# Design review: an antibody Fv against GDP-mannose 4,6-dehydratase

Target, a bacterial GDP-mannose 4,6-dehydratase sequence that may be only part of the enzyme: MTKRALITGITGQDGAYLSQFLLTKGYEVFGAVRRTSSINTGRLSELGVLDEINMVSMELAEITNIQRVVEEVEPDEIYNPR

Starting Fv: VH: QVQLQHSGGGLEQPGGSLRISCAASGFSLSISLMSWVRQAPGKGLQWVSTIAADPSFKHYADSVRGRFTVSRDTSKNMVYLQMNSLRVEDTALYYCVKTNLKSEFWGQGTLVTVSS VL: DIQMTQSPATLSVSPGETVTLSCRASQSVRRGVAWYRHKAGQAPMILVSGGSRRASGAPARFSGSGYGTEFTLTITSLQSEDFAVYYCLQHFYYPRTFGQGTKVEVK

Computed backbone of the complex, before any changes:
């Protein structure tokens, strides 16, 4: 079974390293990003993972958007790094 | 500028062994999921094997399990398929594939012929 | 192993037509289906993954849908390069398994 991981805050330092780690384990990696945030993919690009992950948009602080993202992605694991 | 360069194909007899290779450039194998896919003459595509950057993550099609071994050398950016106990039905064009959700790259393939 | 069954086996159509190809899995693979176009003499090209996500570089005329066991690929306004063999692949389970292919040929 191919495992699917959803990472909130994937552009942050811990999120970027986590995405790299999970990719080495054969995961499909999805990054939830907030629609209103300034998206800086520099860390992901520096780690060489940017082209390997899928970014999905999430509205800030709305439970229905979190539910929608989870239903769309169907993750096996959800990560919320600091 | 992703490139996958094949080598090592050729003619072999049933019961023989052959190693085929795939040289990767334009990306790092340190994070990439790599696969072998083959197509026998007149047949469809058949997935053969997948290896992750962590080489303990390996999977094989039932038809080759126990006979084929996928491996990688990250320092040389190489992926290998060691094919032992070859059978006539292993005759195919073998593709090396950089496997990815968002975009996927295929080499041009190398021909392996198994016949008496 | 998950068997993927494609239909029809062959489809004869004219350029500019819209076609729908079907793929059925022997058990649920959720959204874990990809579609490929394979022209003779070339490496296969991924068009769709995850059931409906268009692959990078795939033309917009390709769209995928489905969930569970039933999946389709729709090609609107067929171009000359679209006369080829199409494969579905389930990528949810290992071993990954292809369908047997659908040949799209000019009428």
């Amino acid at each position: 079974m191919t495992k699917r991981a959803l990472i909130t805050g994937i552009t942050g330092q811990d999120g970027a390293y986590l995405s790299q780690f999970l990719l080495t384990k054969g995961y499909e990696v999805f990054g939830a990003v907030r629609r209103t945030s300034s998206i800086n993919t520099g860390r992901l690009s520096e780690l060489g993972v940017l082209d390997e992950i899928n970014m999905v948009s999430m509205e800030l602080a709305e439970i229905t958007n979190i539910q929608r993202v989870v239903e769309e992605v169907e993750p096996d694991e959800i990560y919320n790094p600091r | 500028q992703v490139q996958l360069q094949h080598s090592g194909g050729g003619l072999e007899q049933p019961g023989g062994s052959l190693r085929i290779s795939c040289a990767a450039s334009g990306f790092s194998l340190s994070i990439s999921l790599m696969s072998w896919v083959r197509q026998a003459p007149g047949k469809g595509l058949q997935w053969v094997s997948t290896i992750a950057a962590d080489p303990s993550f390996k999977h094989y099609a039932d038809s080759v399990r126990g006979r084929f071994t996928v491996s990688r050398d990250t320092s040389k950016n190489m992926v290998y398929l060691q094919m032992n106990s070859l059978r006539v039905e292993d005759t195919a064009l073998y593709y090396c594939v950089k496997t990815n959700l968002k975009s996927e790259f295929w080499g041009q393939g190398t021909l392996v012929t198994v016949s008496s | 192993d998950i068997q993927m069954t494609q239909s029809p086996a062959t489809l004869s159509v004219s350029p500019g037509e819209t076609v729908t190809l079907s793929c059925r899995a022997s058990q649920s693979v959720r959204r874990g289906v990809a579609w490929y176009r394979h022209k003779a003499g070339q490496a296969p090209m991924i068009l769709v993954s995850g059931g409906s996500r268009r692959a990078s570089g795939a033309p917009a005329r390709f769209s995928g849908s489905g969930y569970g066991t039933e999946f389709t690929l729709t090609i609107t306004s067929l171009q000359s390069e679209d006369f080829a063999v199409y494969y579905c692949l389930q990528h949810f389970y290992y071993p990954r398994t292809f369908g047997q292919g659908t040949k799209v040929e000019v009428k």

The site spanned the target's N-terminus (M1, T2), a helix end (L23 to G26), the stretch from V49 to N54 and an acidic patch (E71 to D76). The heavy chain met the two middle segments, while the light chain met the N-terminus and the acidic patch. Binder residues are marked heavy or light and numbered sequentially along each chain; unmarked residues are the target's.

All structures and effects here came from computer prediction, not from measurement. Each variant was compared with the template, the best design up to that point.

## 1. Heavy 54 and 57, light 31

This variant combined heavy D to E at position 54, heavy F to L at position 57 and light R to K at position 31. Heavy D54 had bonded to T24 and K25, heavy F57 had rested on K25 and G26, and light R31 had bonded to E71, E72 and E74. Predicted binding was reduced. No reliable pose emerged, and no single mutation could be blamed.

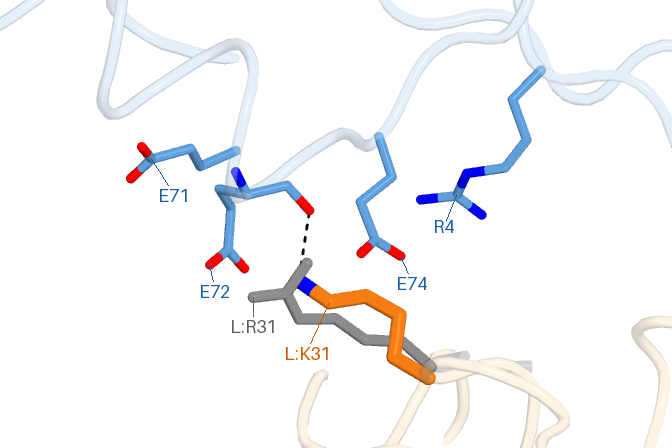
Light R to K at position 31 near R4, E71, E72 and E74, with the old side chain gray, the new one orange and target residues blue. Only one of the repeated predictions is pictured each time, with dashes for its possible hydrogen bonds; some don't hold up in repeat predictions, and the text doesn't count them.

## 2. Light 93

In light CDR3, Y to M at position 93 replaced a ring lying against M1. Predicted binding was unchanged. Methionine only grazed M1 and T2, suggesting that the ring contributed little.

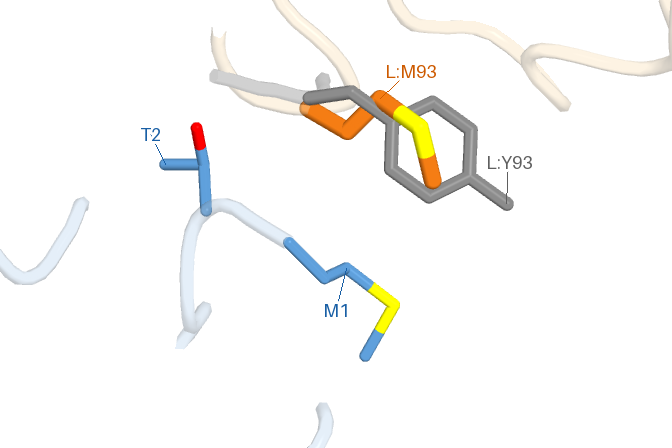
Light Y to M at position 93, with M1 and T2.

## 3. Light 91

Light H91, whose backbone hydrogen-bonded to T2, underwent H to L at position 91. Predicted affinity held steady. The bond survived, as suits a contact that needs no particular side chain.

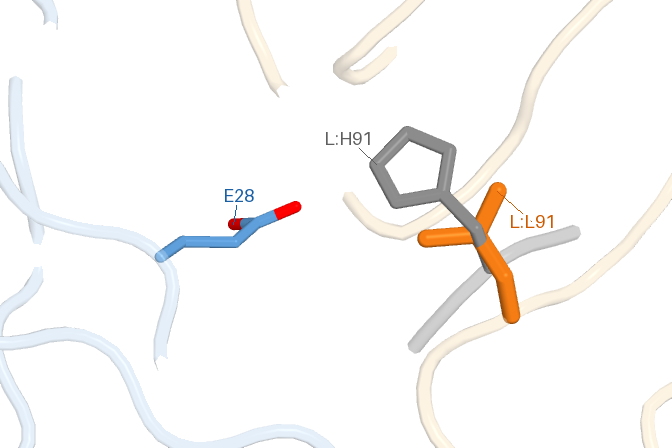
Light H to L at position 91, with E28.

## 4. Heavy 101

The CDR3 mutation heavy L to I at position 101 altered a residue that just brushed E28. Predicted binding stayed about the same. Isoleucine packed against F30, I53 and N54, so added contact was evidently not enough.

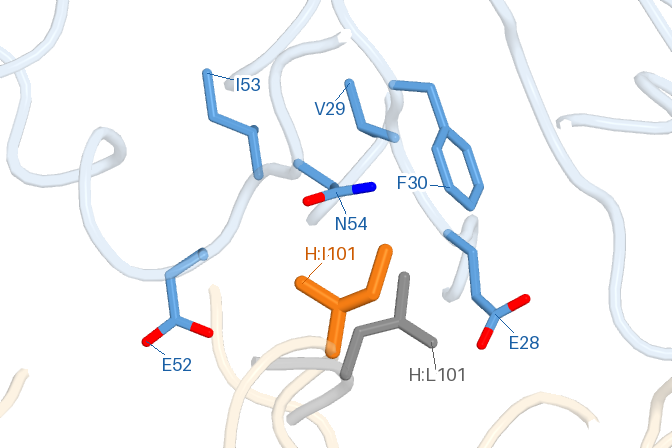
Heavy L to I at position 101, with E28 to F30 and E52 to N54.

## 5. Heavy 98, light 31 and 93

Heavy K to S at position 98 came with light R to N at position 31 and light Y to N at position 93. The old residues had, respectively, salt-bridged E52, bonded to the acidic patch and covered M1. Predicted affinity fell sharply. The complex could not be placed with confidence. Losing two positive charges that faced glutamates was a plausible cause, though neither was tested alone.

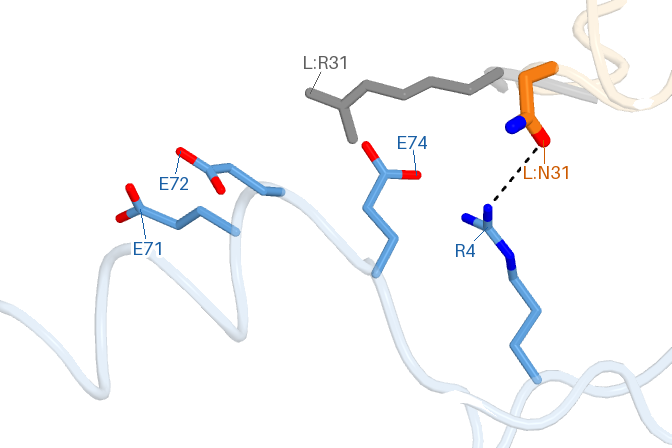
Light R to N at position 31, with R4, E71, E72 and E74.

## 6. Heavy 101

Heavy L to P at position 101 replaced the leucine that skimmed E28. Predicted binding improved, and this became the template. Proline packed on E28, heavy K102 gained contact with N54 and heavy I31 with L23, while light Y93 left M1. Since isoleucine had not helped, the benefit may have come from proline restraining the loop.

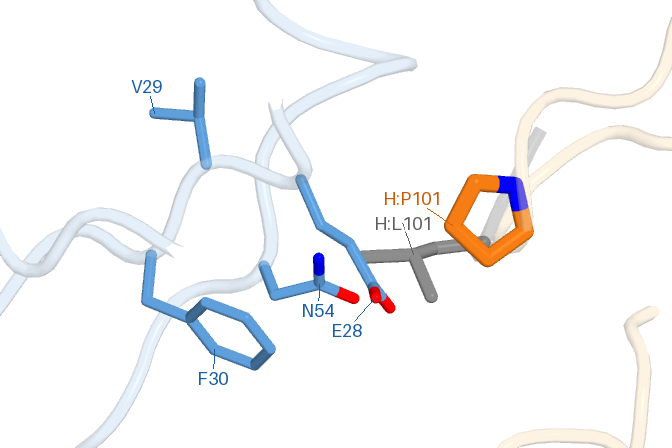
Heavy L to P at position 101, with E28 to F30 and N54.

## 7. Heavy 102

Heavy K102 hydrogen-bonded to the I53 backbone and lay against N54 before the mutation K to G at position 102. Predicted affinity fell. Glycine kept no stable contact, and light R31 lost its bond to E72. Removing the side chain probably cost both reach and loop stiffness.

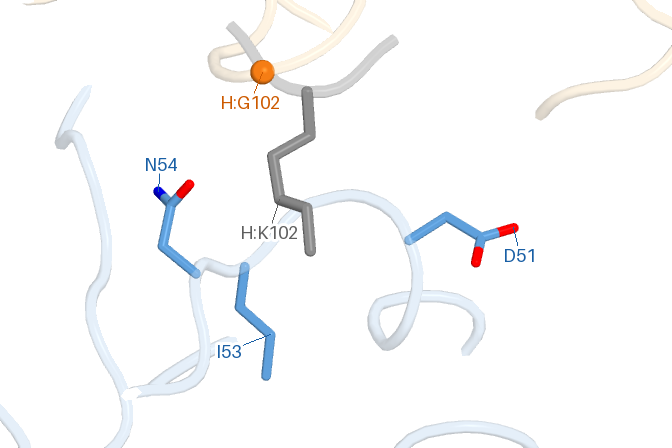
Heavy K to G at position 102, with D51, I53 and N54.

## 8. Heavy 31

In CDR1, heavy I to V at position 31 shortened a residue touching L23, V49 and E52. There was no appreciable change in predicted binding. Valine gave up E52 but kept L23 and V49, apparently the contacts that mattered.

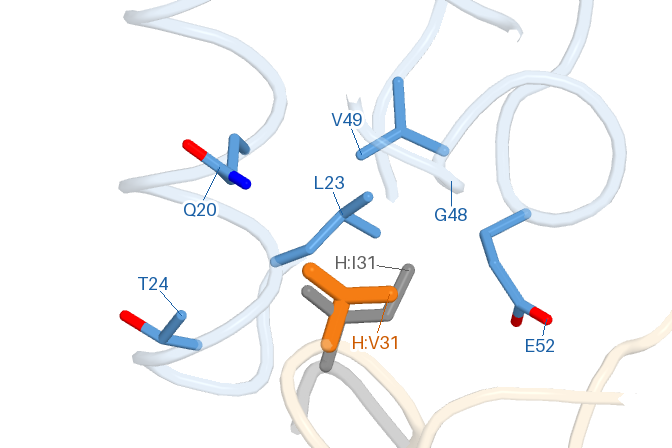
Heavy I to V at position 31, with L23, T24, V49 and E52.

## 9. Heavy 52

Heavy A to P at position 52 changed a CDR2 residue at the fringe of T24, K25 and G26. Predicted binding was greatly reduced. No dependable pose was found. Proline may have distorted the loop that presented heavy A53 and D54.

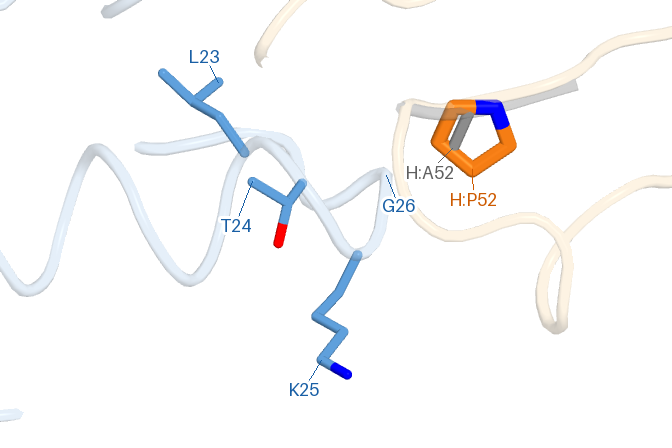
Heavy A to P at position 52, with L23 to G26.

## 10. Heavy 31

Heavy I to F at position 31 put a ring where isoleucine met L23, V49 and E52. Predicted affinity dropped. Phenylalanine reached Q20 and T24 as well as L23 and V49, but its bulk probably fitted this surface less well.

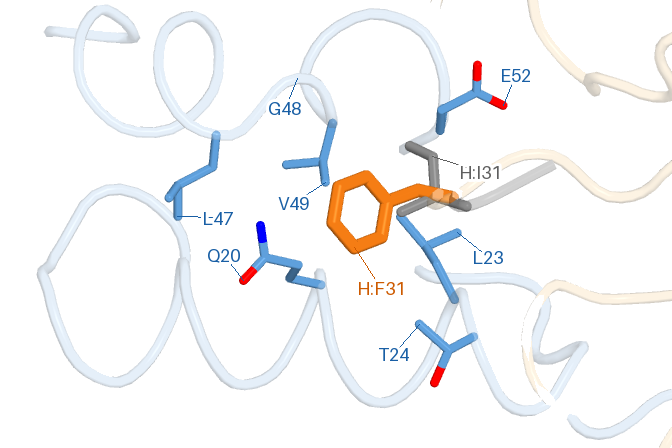
Heavy I to F at position 31, with Q20, L23, T24 and V49.

## 11. Heavy 54

Heavy D to E at position 54, now alone, lengthened the residue that salt-bridged K25 and shared a backbone hydrogen bond with T24. Predicted binding was reduced. Both bonds remained, so they did not explain the result. Farther off, heavy K102 left N54 and heavy S103 bonded to D51, hinting at a small shift in fit.

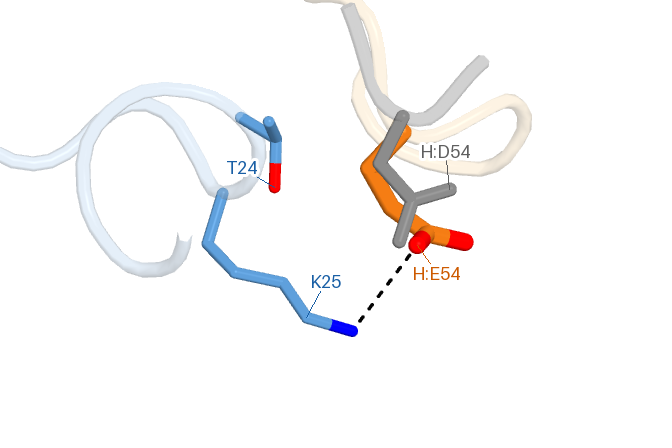
Heavy D to E at position 54, with T24 and K25.

## 12. Heavy 57 and 100, light 92

The mutations were heavy F to Q at position 57, heavy N to S at position 100 and light F to L at position 92. Heavy F57 had touched G26 and heavy N100 had touched E52; light F92 had covered M1 and bonded to T2 through its backbone. Predicted affinity rose, and all three entered the template.

Heavy Q57 packed on K25, heavy S100 only skirted D51 and E52, and light L92 kept both contacts. Heavy P101 moved from E28 onto E52, I53 and N54, while heavy K102 left N54. Smaller side chains may have let the loops settle, but credit could not be divided.

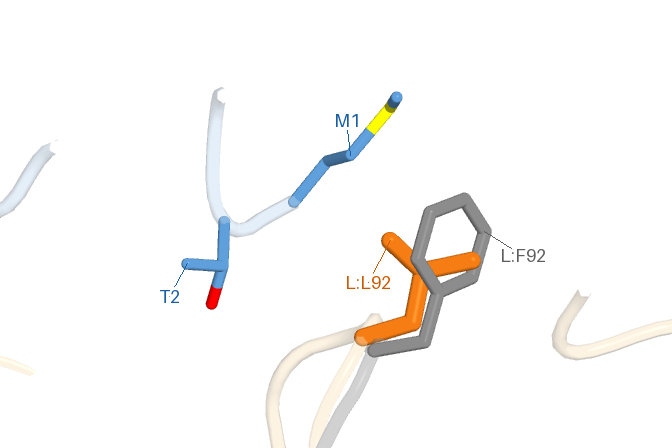
Light F to L at position 92, with M1 and T2.

## 13. Heavy 53

Heavy A to I at position 53 enlarged a residue sitting against T24. A steep fall in predicted affinity followed. Isoleucine still touched T24, and the contacts offered no clear cause. A branched side chain may have crowded the helix end.

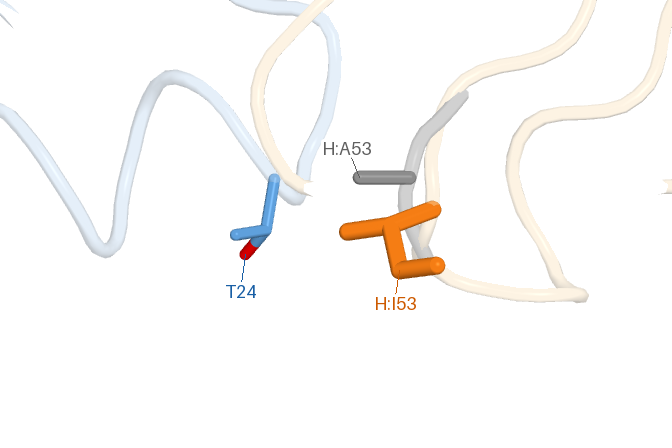
Heavy A to I at position 53, with T24.

## 14. Light 94

Light Y94 made only glancing contact with M1 and T2 before the mutation Y to Q at position 94. Predicted binding was much reduced. Glutamine had no steady target contact, and salt bridges vanished between heavy D54 and K25 and between light R30 and D76. Such distant losses suggested that the tyrosine supported the binding surface as a whole.

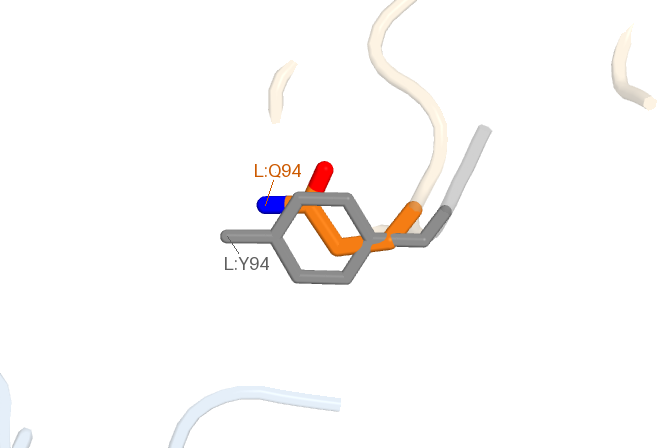
Light Y to Q at position 94, with the old binder laid onto the new pose and no target residue near enough to draw.

## 15. Heavy 31

Heavy I to V at position 31 was repeated on the newer template, where isoleucine still met L23, V49 and E52. This time predicted binding improved, and valine was carried forward. It again touched only L23 and V49, leaving the difference from variant 8 unexplained. The mutations of variant 12 may have changed the room available.

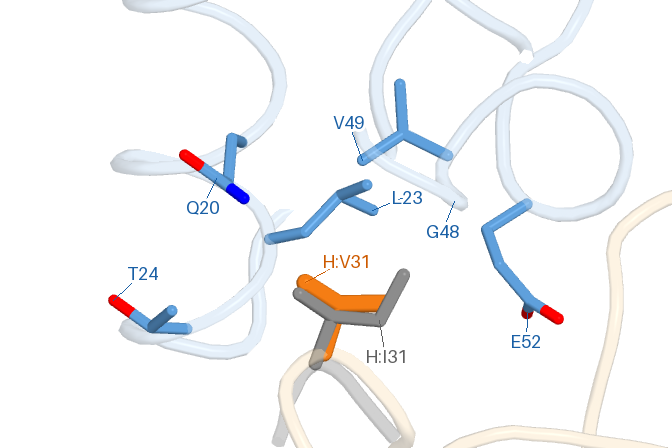
Heavy I to V at position 31, with L23, T24, V49 and E52.

## 16. Light 93

Light Y to F at position 93 removed the hydroxyl from a ring that was back against M1. Predicted affinity was essentially level. Phenylalanine kept the contact, so the hydroxyl appeared dispensable.

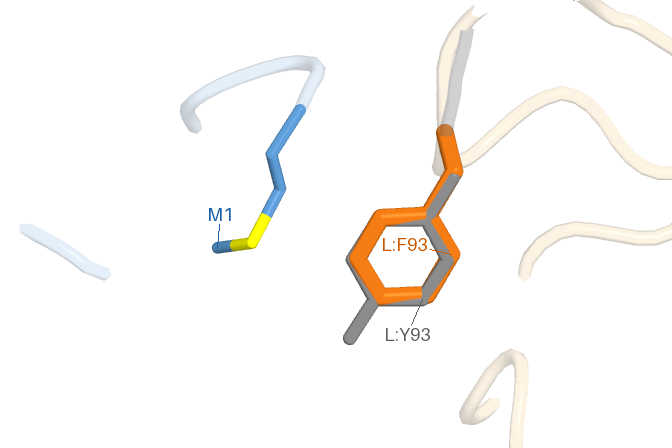
Light Y to F at position 93, with M1.

## 17. Heavy 57, 100 and 101

The heavy chain received Q to D at position 57, S to N at position 100 and P to L at position 101. Heavy Q57 had lain on K25, heavy S100 had skirted D51 and E52, and heavy P101 had packed on E52 to N54. Predicted affinity fell heavily.

Heavy N100 gained hydrogen bonds to D51 and E52, but heavy D57 barely reached K25 and G26, and heavy L101 merely brushed E28. Losing proline probably contributed, given variant 6, although its share was not isolated.

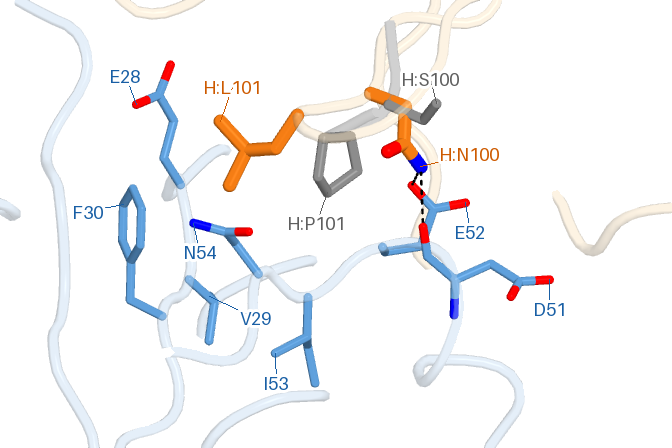
Heavy P to L at position 101 and S to N at position 100, with E28 to F30 and D51 to N54.

## What this target wants

Variant 15 was the best design, carrying heavy V31, Q57, S100 and P101 and light L92. Its predicted binding was greatly improved over the start, with moderate confidence in the modelled interface.

Final Fv: VH: QVQLQHSGGGLEQPGGSLRISCAASGFSLSVSLMSWVRQAPGKGLQWVSTIAADPSQKHYADSVRGRFTVSRDTSKNMVYLQMNSLRVEDTALYYCVKTSPKSEFWGQGTLVTVSS VL: DIQMTQSPATLSVSPGETVTLSCRASQSVRRGVAWYRHKAGQAPMILVSGGSRRASGAPARFSGSGYGTEFTLTITSLQSEDFAVYYCLQHLYYPRTFGQGTKVEVK

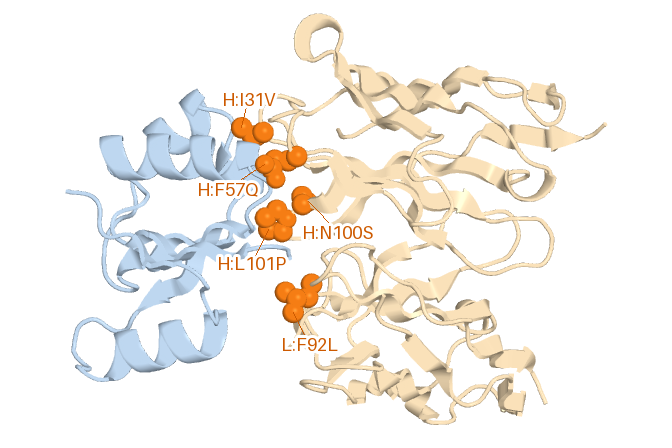
The final complex, with the target pale blue, the binder pale orange and side chains that differ from the start as orange spheres.

The predictions favored a close fit at the helix end: a small aliphatic residue at heavy 31 against L23 and V49, alanine at heavy 52 and 53, and aspartate at heavy 54 for K25. Near E52 to N54, they favored proline at heavy 101 and lysine over glycine at heavy 102.

Positive side chains faced the target's acids, with heavy K98 on E52, light R30 on D76 and light R31 on E74, though none was tested singly. Light 91 and 92 held T2 through their backbones and accepted leucine. Light 93 tolerated methionine or phenylalanine, whereas light 94 preferred tyrosine to glutamine.

The predictions argued against added bulk at heavy 31, 53 or 54, proline at heavy 52, and treating extra contacts as a sign of better binding.